# Side-chain changes in a nanobody against a Legionellales UPF0250 protein

The starting design was a 124-residue nanobody that could not be placed with confidence on its target, the UPF0250 protein NCTC12239_01719 from Legionellales. The structures and binding effects described here, however plausible, were computed and not measured.

Target sequence: MTKKSIIEFPCDFPVKIIGINSDVFLEEIRIIVNQHFPDFNHDNLTHKLSEKSSYLAITVTVCAINQEMLDSFYQDLTKHPDVKMVL

Starting design: EVQLVESGGGLVQPGGSLRLSCAASGFSFFDLNLIGWVRRAPGKGEELVARILPLFDATSYADSVKGRFTISADISKNTAYLQMNSLRVEDTAVYYCAKARGLGGSDDPSSYYWGQGTLVTVSS

In silico complex, binder last:
Amino acid sequence: MTKKSIIEFPCDFPVKIIGINSDVFLEEIRIIVNQHFPDFNHDNLTHKLSEKSSYLAITVTVCAINQEMLDSFYQDLTKHPDVKMVL
Amino acid sequence: EVQLVESGGGLVQPGGSLRLSCAASGFSFFDLNLIGWVRRAPGKGEELVARILPLFDATSYADSVKGRFTISADISKNTAYLQMNSLRVEDTAVYYCAKARGLGGSDDPSSYYWGQGTLVTVSS
Repeated sequence: MTKKSIIEFPCDFPVKIIGINSDVFLEEIRIIVNQHFPDFNHDNLTHKLSEKSSYLAITVTVCAINQEMLDSFYQDLTKHPDVKMVL
Repeated sequence: EVQLVESGGGLVQPGGSLRLSCAASGFSFFDLNLIGWVRRAPGKGEELVARILPLFDATSYADSVKGRFTISADISKNTAYLQMNSLRVEDTAVYYCAKARGLGGSDDPSSYYWGQGTLVTVSS
């Protein structure tokens, strides 16, 4: 397992979530973000559609206070049936 | 099936530049596919230096190359590129184009299909 740089917490951490663009996908991701980061400012959420609008890429920059917070967030994201990739 | 054909390797002096190409077949850059470059130096492990999700032009880089290497893709040609600038002797390696085997975006080089490789030698 390749380890990148040492993360110093708390930090602003950009997370990119790619999934199937259903009518509810964006809102379902917002709910997961709020569950893990209750103070998250949703004005800091951006998103981009694929050329045929089949996929949605959502970028959130979250403030994580430790690695466990990031790991828990990633786990819930990857459990979502419409999420295809979390970068 | 999946084929990745690298080109553009060669001998270059420190501080120089090279551009690697990866012609892909058996899958389309118009689909959700993650492409990367892995390098292997003699006596060293494998390092995933850059990745791109061509569908969204979303990129990421290893710290060792950030600011010096740029990955890009031409979706219409189904081809990915690695622009390597400010090359150093420690960048000497065989560079492999790689495609993620599945979804999930793993950093582990073993979770990728690899091409045949192209040798980059940085030497005076």

Residues were numbered sequentially along each chain, without an antibody numbering scheme. Each candidate was made from, and compared with, the best binder so far, called the template. All mutations were in the binder.

## The CDR1, CDR2 and CDR3 loops

Candidate 1 changed L to F at position 32 in CDR1, F to W at 56 in CDR2, and L to Y at 103 in CDR3. With the template's placement uncertain, none of its residues had reliable contacts. This binder was a weaker predicted hit than the template. Its own pose was also uncertain, so the contacts offered no explanation.

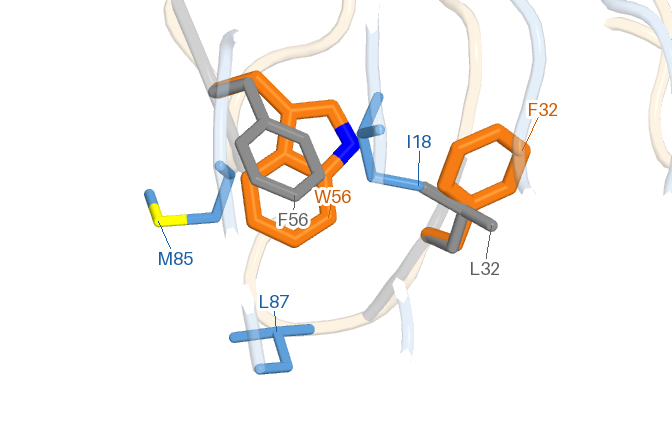
F to W at 56 and L to F at 32, with the template overlaid on the candidate's pose: old side chains gray, new ones orange, and target I18, M85 and L87 blue. Here and below, any dashes link polar atoms that lie close in one sampled model; the text follows the consensus of the predictions, so the two can differ.

Candidate 2 changed R to V at position 51 and F to W at 56, both in CDR2, and L to W at 103. It was predicted to bind less tightly than the template. Removing a charge and adding large indole rings left its placement unresolved.

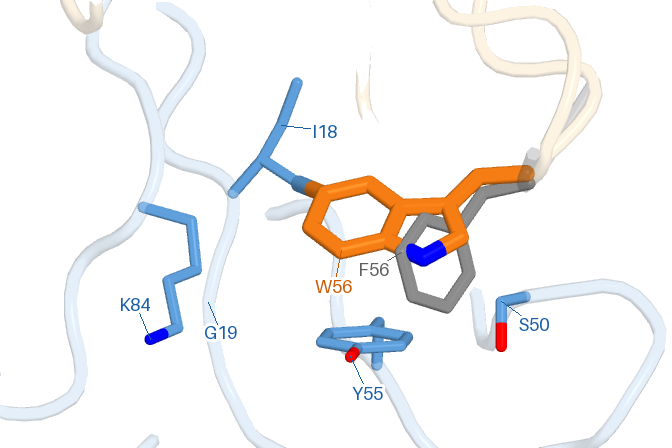
F to W at 56, template overlaid, with target I18, S50, Y55 and K84.

Candidate 3 stayed within CDR2: R to L at position 51, L to I at 53, and F to R at 56. In the predictions it performed worse than the template. The positive charge had effectively moved along the loop, but no dependable pose showed whether that mattered.

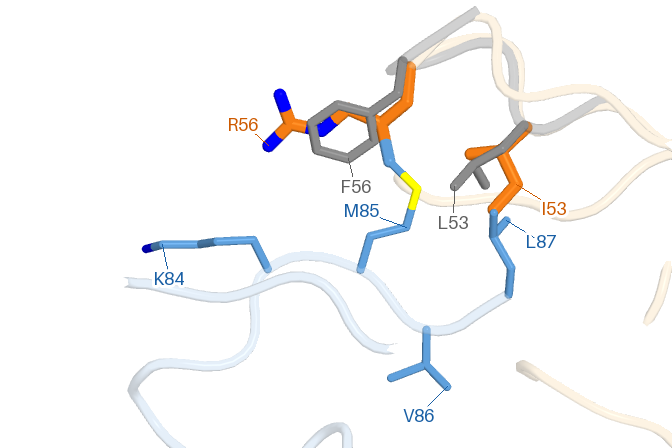
F to R at 56 and L to I at 53, template overlaid, with target K84 through L87.

Candidate 4 changed L to Y at position 34 in CDR1, with L to S at 55 and F to L at 56 in CDR2. It came out as a weaker computed hit than the template. CDR2 had lost hydrophobic bulk, although the uncertain pose left the cause open.

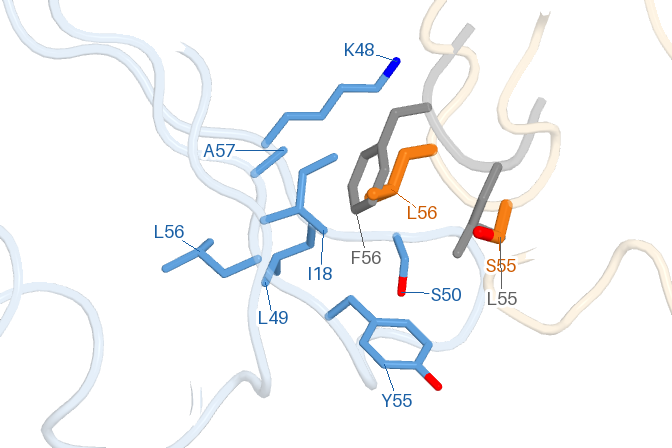
F to L at 56 and L to S at 55, with target I18, K48, S50 and Y55.

Candidate 5 altered only CDR3: L to F at position 103, D to P at 107, and P to L at 109. It was expected to bind about as tightly as the template, which was kept. Moving a proline can reshape a loop, but no clear binding mode emerged.

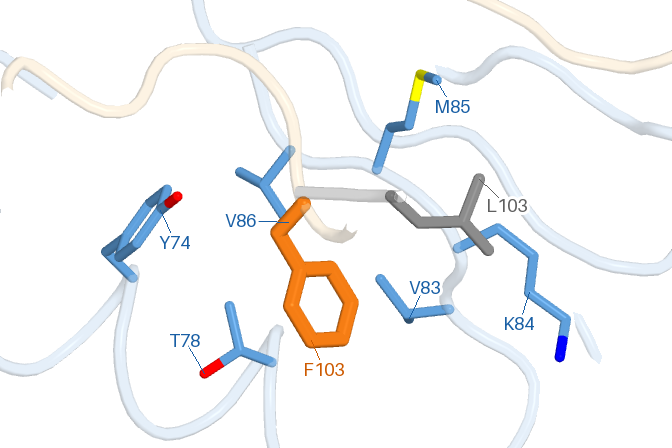
L to F at 103, with target Y74, T78 and V83 through V86.

Candidate 6 changed R to S at position 51, F to W at 56, and D to E at 107. Its modelled performance fell below the template's. It too lacked a reliable pose from which to infer a reason.

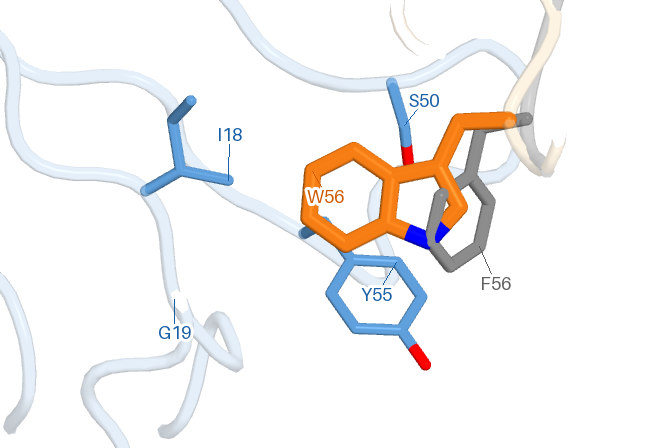
F to W at 56, template overlaid, with target I18, G19, S50 and Y55.

Candidate 7 changed L to D at position 32, R to M at 51, and L to V at 53. The prediction made it a weaker hit than the template, still the starting design. The loops had become more negative, but their target partners remained unknown.

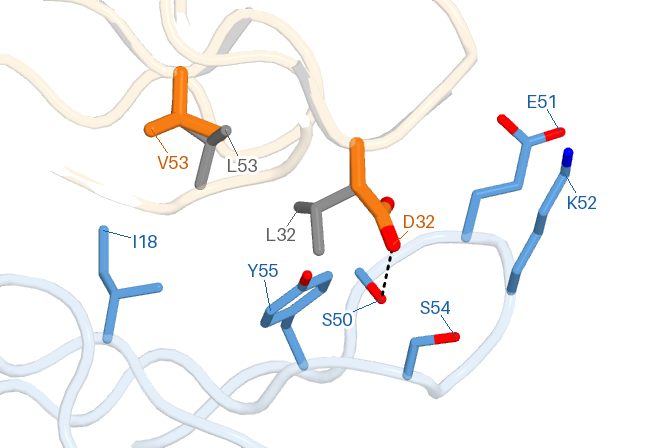
L to D at 32 and L to V at 53, template overlaid, with target I18, E51, K52 and Y55.

## The target's strands and the loops facing them

Candidate 8 changed A to I at position 58 in CDR2 and L to Y at 103, neither of which had assignable contacts. It was predicted to bind far more tightly and became the template. A credible pose now set binder I58 against target K16, and binder Y103 against target M85. The larger side chains may have covered the nonpolar stretches of these strand residues. Neither mutation was isolated, and Y103 had also appeared in the weaker candidate 1.

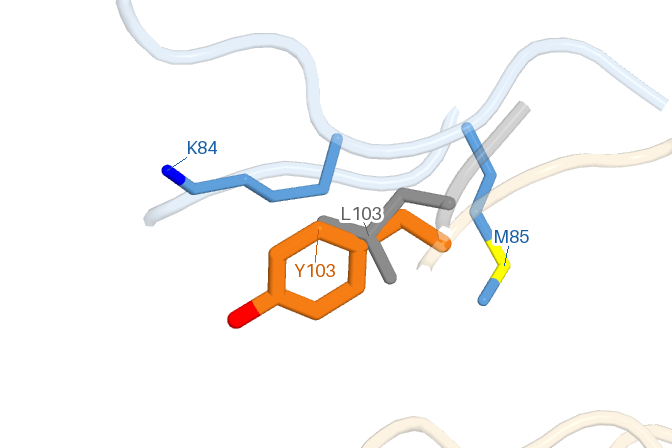
L to Y at 103, with target K84 and M85.

Candidate 9 changed F to Y at position 56 and Y to F at 103. Binder F56 had nestled among target I18, K48, L49, S50, Y55, L56 and A57, while binder Y103 had touched target M85. The candidate performed far worse than the template in the predictions, and its pose became uncertain. A hydroxyl added at 56 may have been costly to bury, or the one removed at 103 may have been useful.

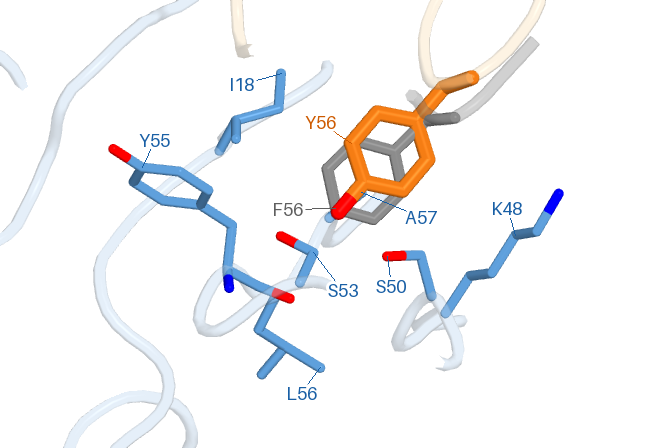
F to Y at 56, with target I18, K48, S50, Y55 and A57.

Candidate 10 changed F to H at position 30 in CDR1, L to I at 32, and I to Y at 58. Binder F30 had grazed target E51, L32 had rested on target I18, Y55 and K84, and I58 had met target K16. This was a stronger predicted hit and became the template.

The pose shifted. Binder H30 brushed target Y55, I32 added target M85, and Y58 spanned target K16 and A57. Binder L53 reached target L87, while Y103 gained packing against target T78 and a backbone-to-backbone hydrogen bond with target V86. The broader ring at 58 may have helped, but so may the overall reseating.

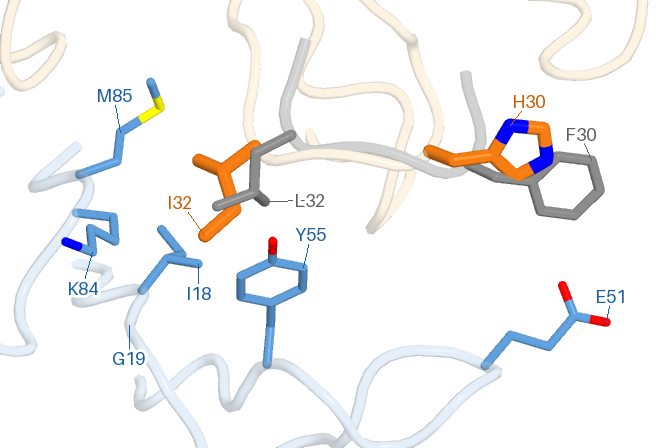
L to I at 32 and F to H at 30, with target I18, E51, Y55, K84 and M85.

Candidate 11 changed L to Y at position 34, R to E at 51, and F to Y at 56. Binder L34 had lain against target M85 and L87, R51 had scarcely reached target L87, and F56 had occupied the patch around target I18 and Y55. The variant was predicted to bind far less tightly than the template and could not be placed reliably. Tyrosine at 56 was again a suspect, though added bulk at 34 or the charge reversal could have contributed.

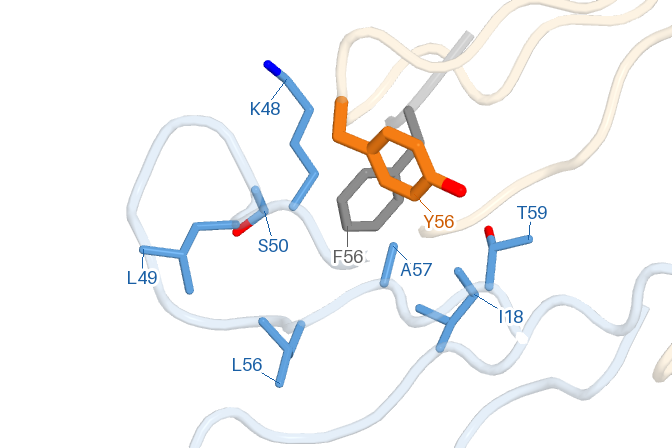
F to Y at 56, with target I18, K48, S50, A57 and T59.

Candidate 12 changed L to F at position 34 and Y to I at 58. The leucine had touched target M85 and L87, and the tyrosine target K16 and A57. Its computed performance was far worse than the template's. Binder F34 kept the leucine's partners, but I58 now met target L87, and binder L53 lost target I18, M85 and L87. Since isoleucine at 58 had reached target K16 in candidate 8, the trouble may have lain in how the combination seated CDR2.

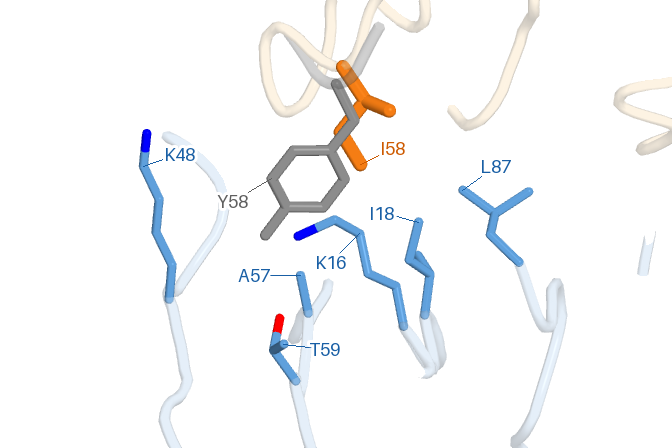
Y to I at 58, with target K16, I18, A57 and L87.

## The target's C-terminal strand and the loop at the rim

Candidate 13 changed Y to D at position 58 and Y to W at 103. Binder Y58 had covered target K16 and A57. Binder Y103 had touched target T78, K84 and M85 and hydrogen-bonded to the target backbone at T78 and V86. The result was a far weaker predicted hit than the template.

Binder D58 formed a salt bridge with target K16, and W103 spread over target T78 and V83 through V86. However, binder G105 lost its backbone hydrogen bond to target V86, and L34 lost target L87. Charged groups pay to shed water, so the salt bridge may not have repaid the lost packing and backbone pairing.

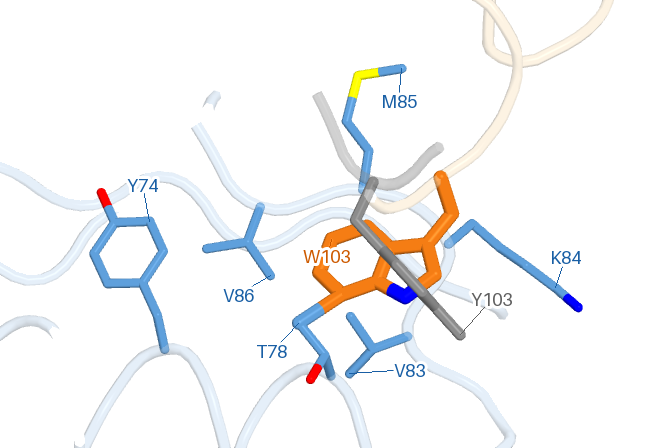
Y to W at 103, with target Y74, T78 and V83 through V86.

Candidate 14 changed I to N at position 32, R to F at 51, and D to Q at 107. Binder I32 had sat against target I18, Y55, K84 and M85, whereas R51 had only skimmed target L87 and D107 had no lasting partner. This variant was expected to bind far less tightly than the template, and its placement was unclear. A polar amide at the packed position 32 was a plausible cause, although it was not tested alone.

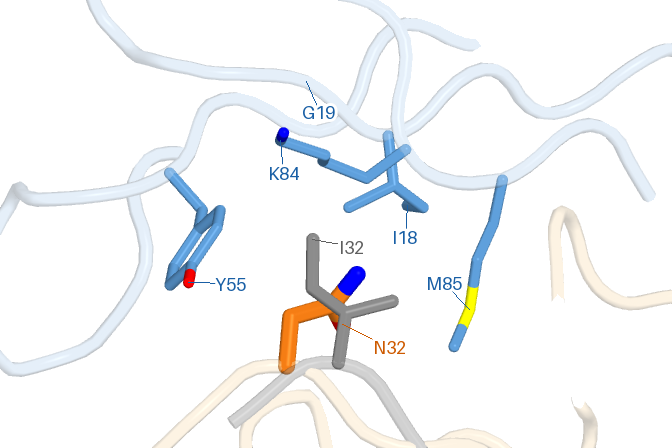
I to N at 32, with target I18, Y55, K84 and M85.

Candidate 15 changed I to L at position 32, L to A at 55, and S to Y at 106 in CDR3. Binder I32 had the partners just described, L55 had leaned on target S50 and Y55, and S106 had grazed target M1. In the predictions it performed better than the template and replaced it.

Binder Y106 lay across target M85 and L87, L32 kept target I18, Y55 and K84, and A55 hardly reached target S50. In the target's loop, E51 gained a hydrogen bond and K52 a packing contact, both with binder H30. Binder L34 lost target L87, and Y103 and G105 lost their backbone bonds to target V86. The new aromatic packing and loop contacts may have outweighed those losses.

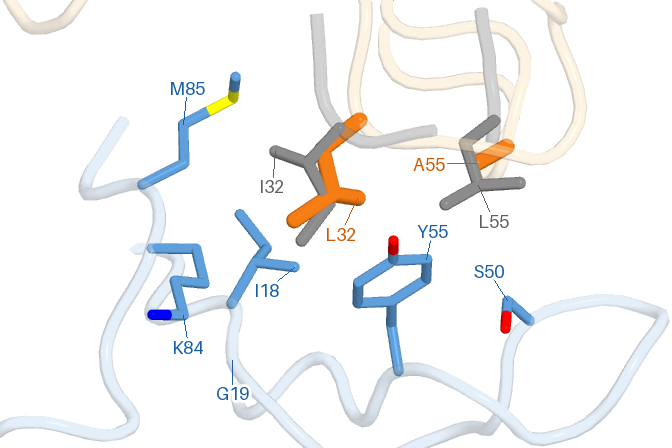
I to L at 32 and L to A at 55, with target I18, S50, Y55, K84 and M85.

Candidate 16 changed H to W at position 30 and F to T at 56. Binder H30 had engaged target E51 and K52, while F56 had filled its broad patch and made a backbone hydrogen bond to target K48. This binder was a far weaker computed hit than the template, with no trustworthy pose. Threonine probably could not replace the phenyl ring's fit, and tryptophan may have suited the charged loop poorly.

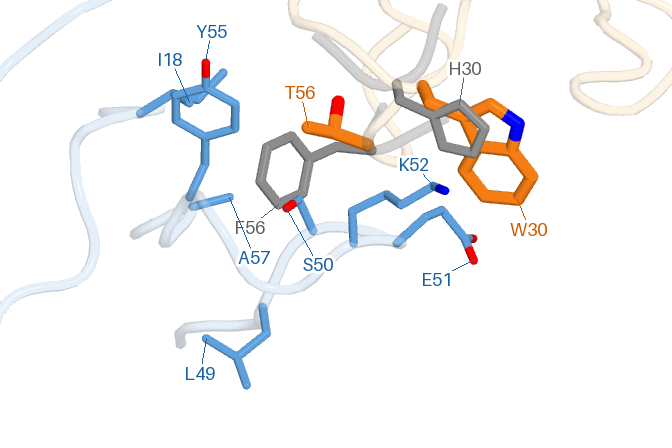
F to T at 56 and H to W at 30, with target I18, E51, K52, Y55 and A57.

Candidate 17 changed L to K at position 32 and Y to R at 106. The leucine had contacted target I18, Y55 and K84, and the tyrosine target M85 and L87. It was predicted to bind far less tightly than the template. Its pose was doubtful, but both mutations would have put positive charges on largely nonpolar sites, one beside target K84, which was probably unfavorable.

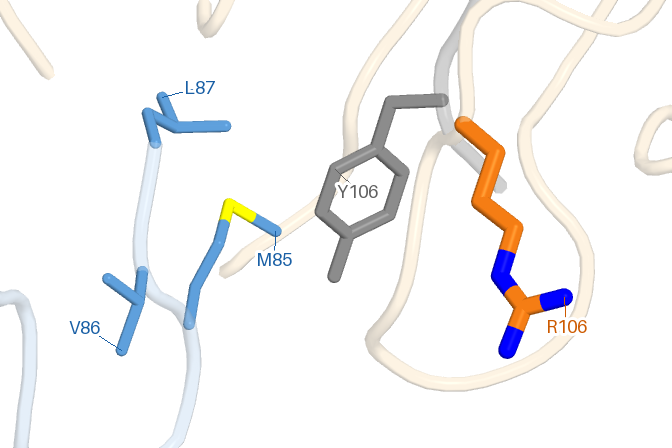
Y to R at 106, with the candidate overlaid on the template's pose beside target M85, V86 and L87.

## The whole interface

Candidate 15 was the best design overall, predicted to be far better than the start and to have a well-defined interface. It carried F to H at position 30, L to A at 55, A to Y at 58, L to Y at 103, and S to Y at 106.

Final design: EVQLVESGGGLVQPGGSLRLSCAASGFSFHDLNLIGWVRRAPGKGEELVARILPAFDYTSYADSVKGRFTISADISKNTAYLQMNSLRVEDTAVYYCAKARGYGGYDDPSSYYWGQGTLVTVSS

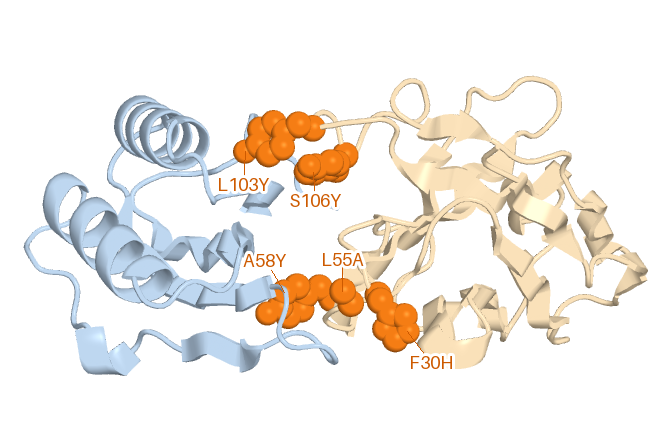
The final complex, with the target pale blue, the binder pale orange, and side chains that differ from the start as orange spheres.

The predictions favored hydrophobic and aromatic cover for the target's strands. At the center was binder F56, against target I18, K48 through S50, and Y55 through A57. They also favored leucine or isoleucine at binder position 32, facing target I18, Y55 and K84. Tyrosine was preferred at 58, over target K16, I18, K48 and A57; at 103, against target K84; and at 106, across target M85 and L87. Binder L53 added packing on target M85. Polar residues suited the rim, where binder H30 and D31 hydrogen-bonded to target E51 and Y55, respectively.

Because mutations always came in groups, these preferences remained inferences. Every candidate that replaced binder F56 fared worse, as did every one that replaced binder R51, although its slight contact did not explain why. The predictions also argued against polar or charged side chains at binder position 32, aromatic rings at 34, and trading the tyrosines at 58 or 106 for a charge, even where a salt bridge could form.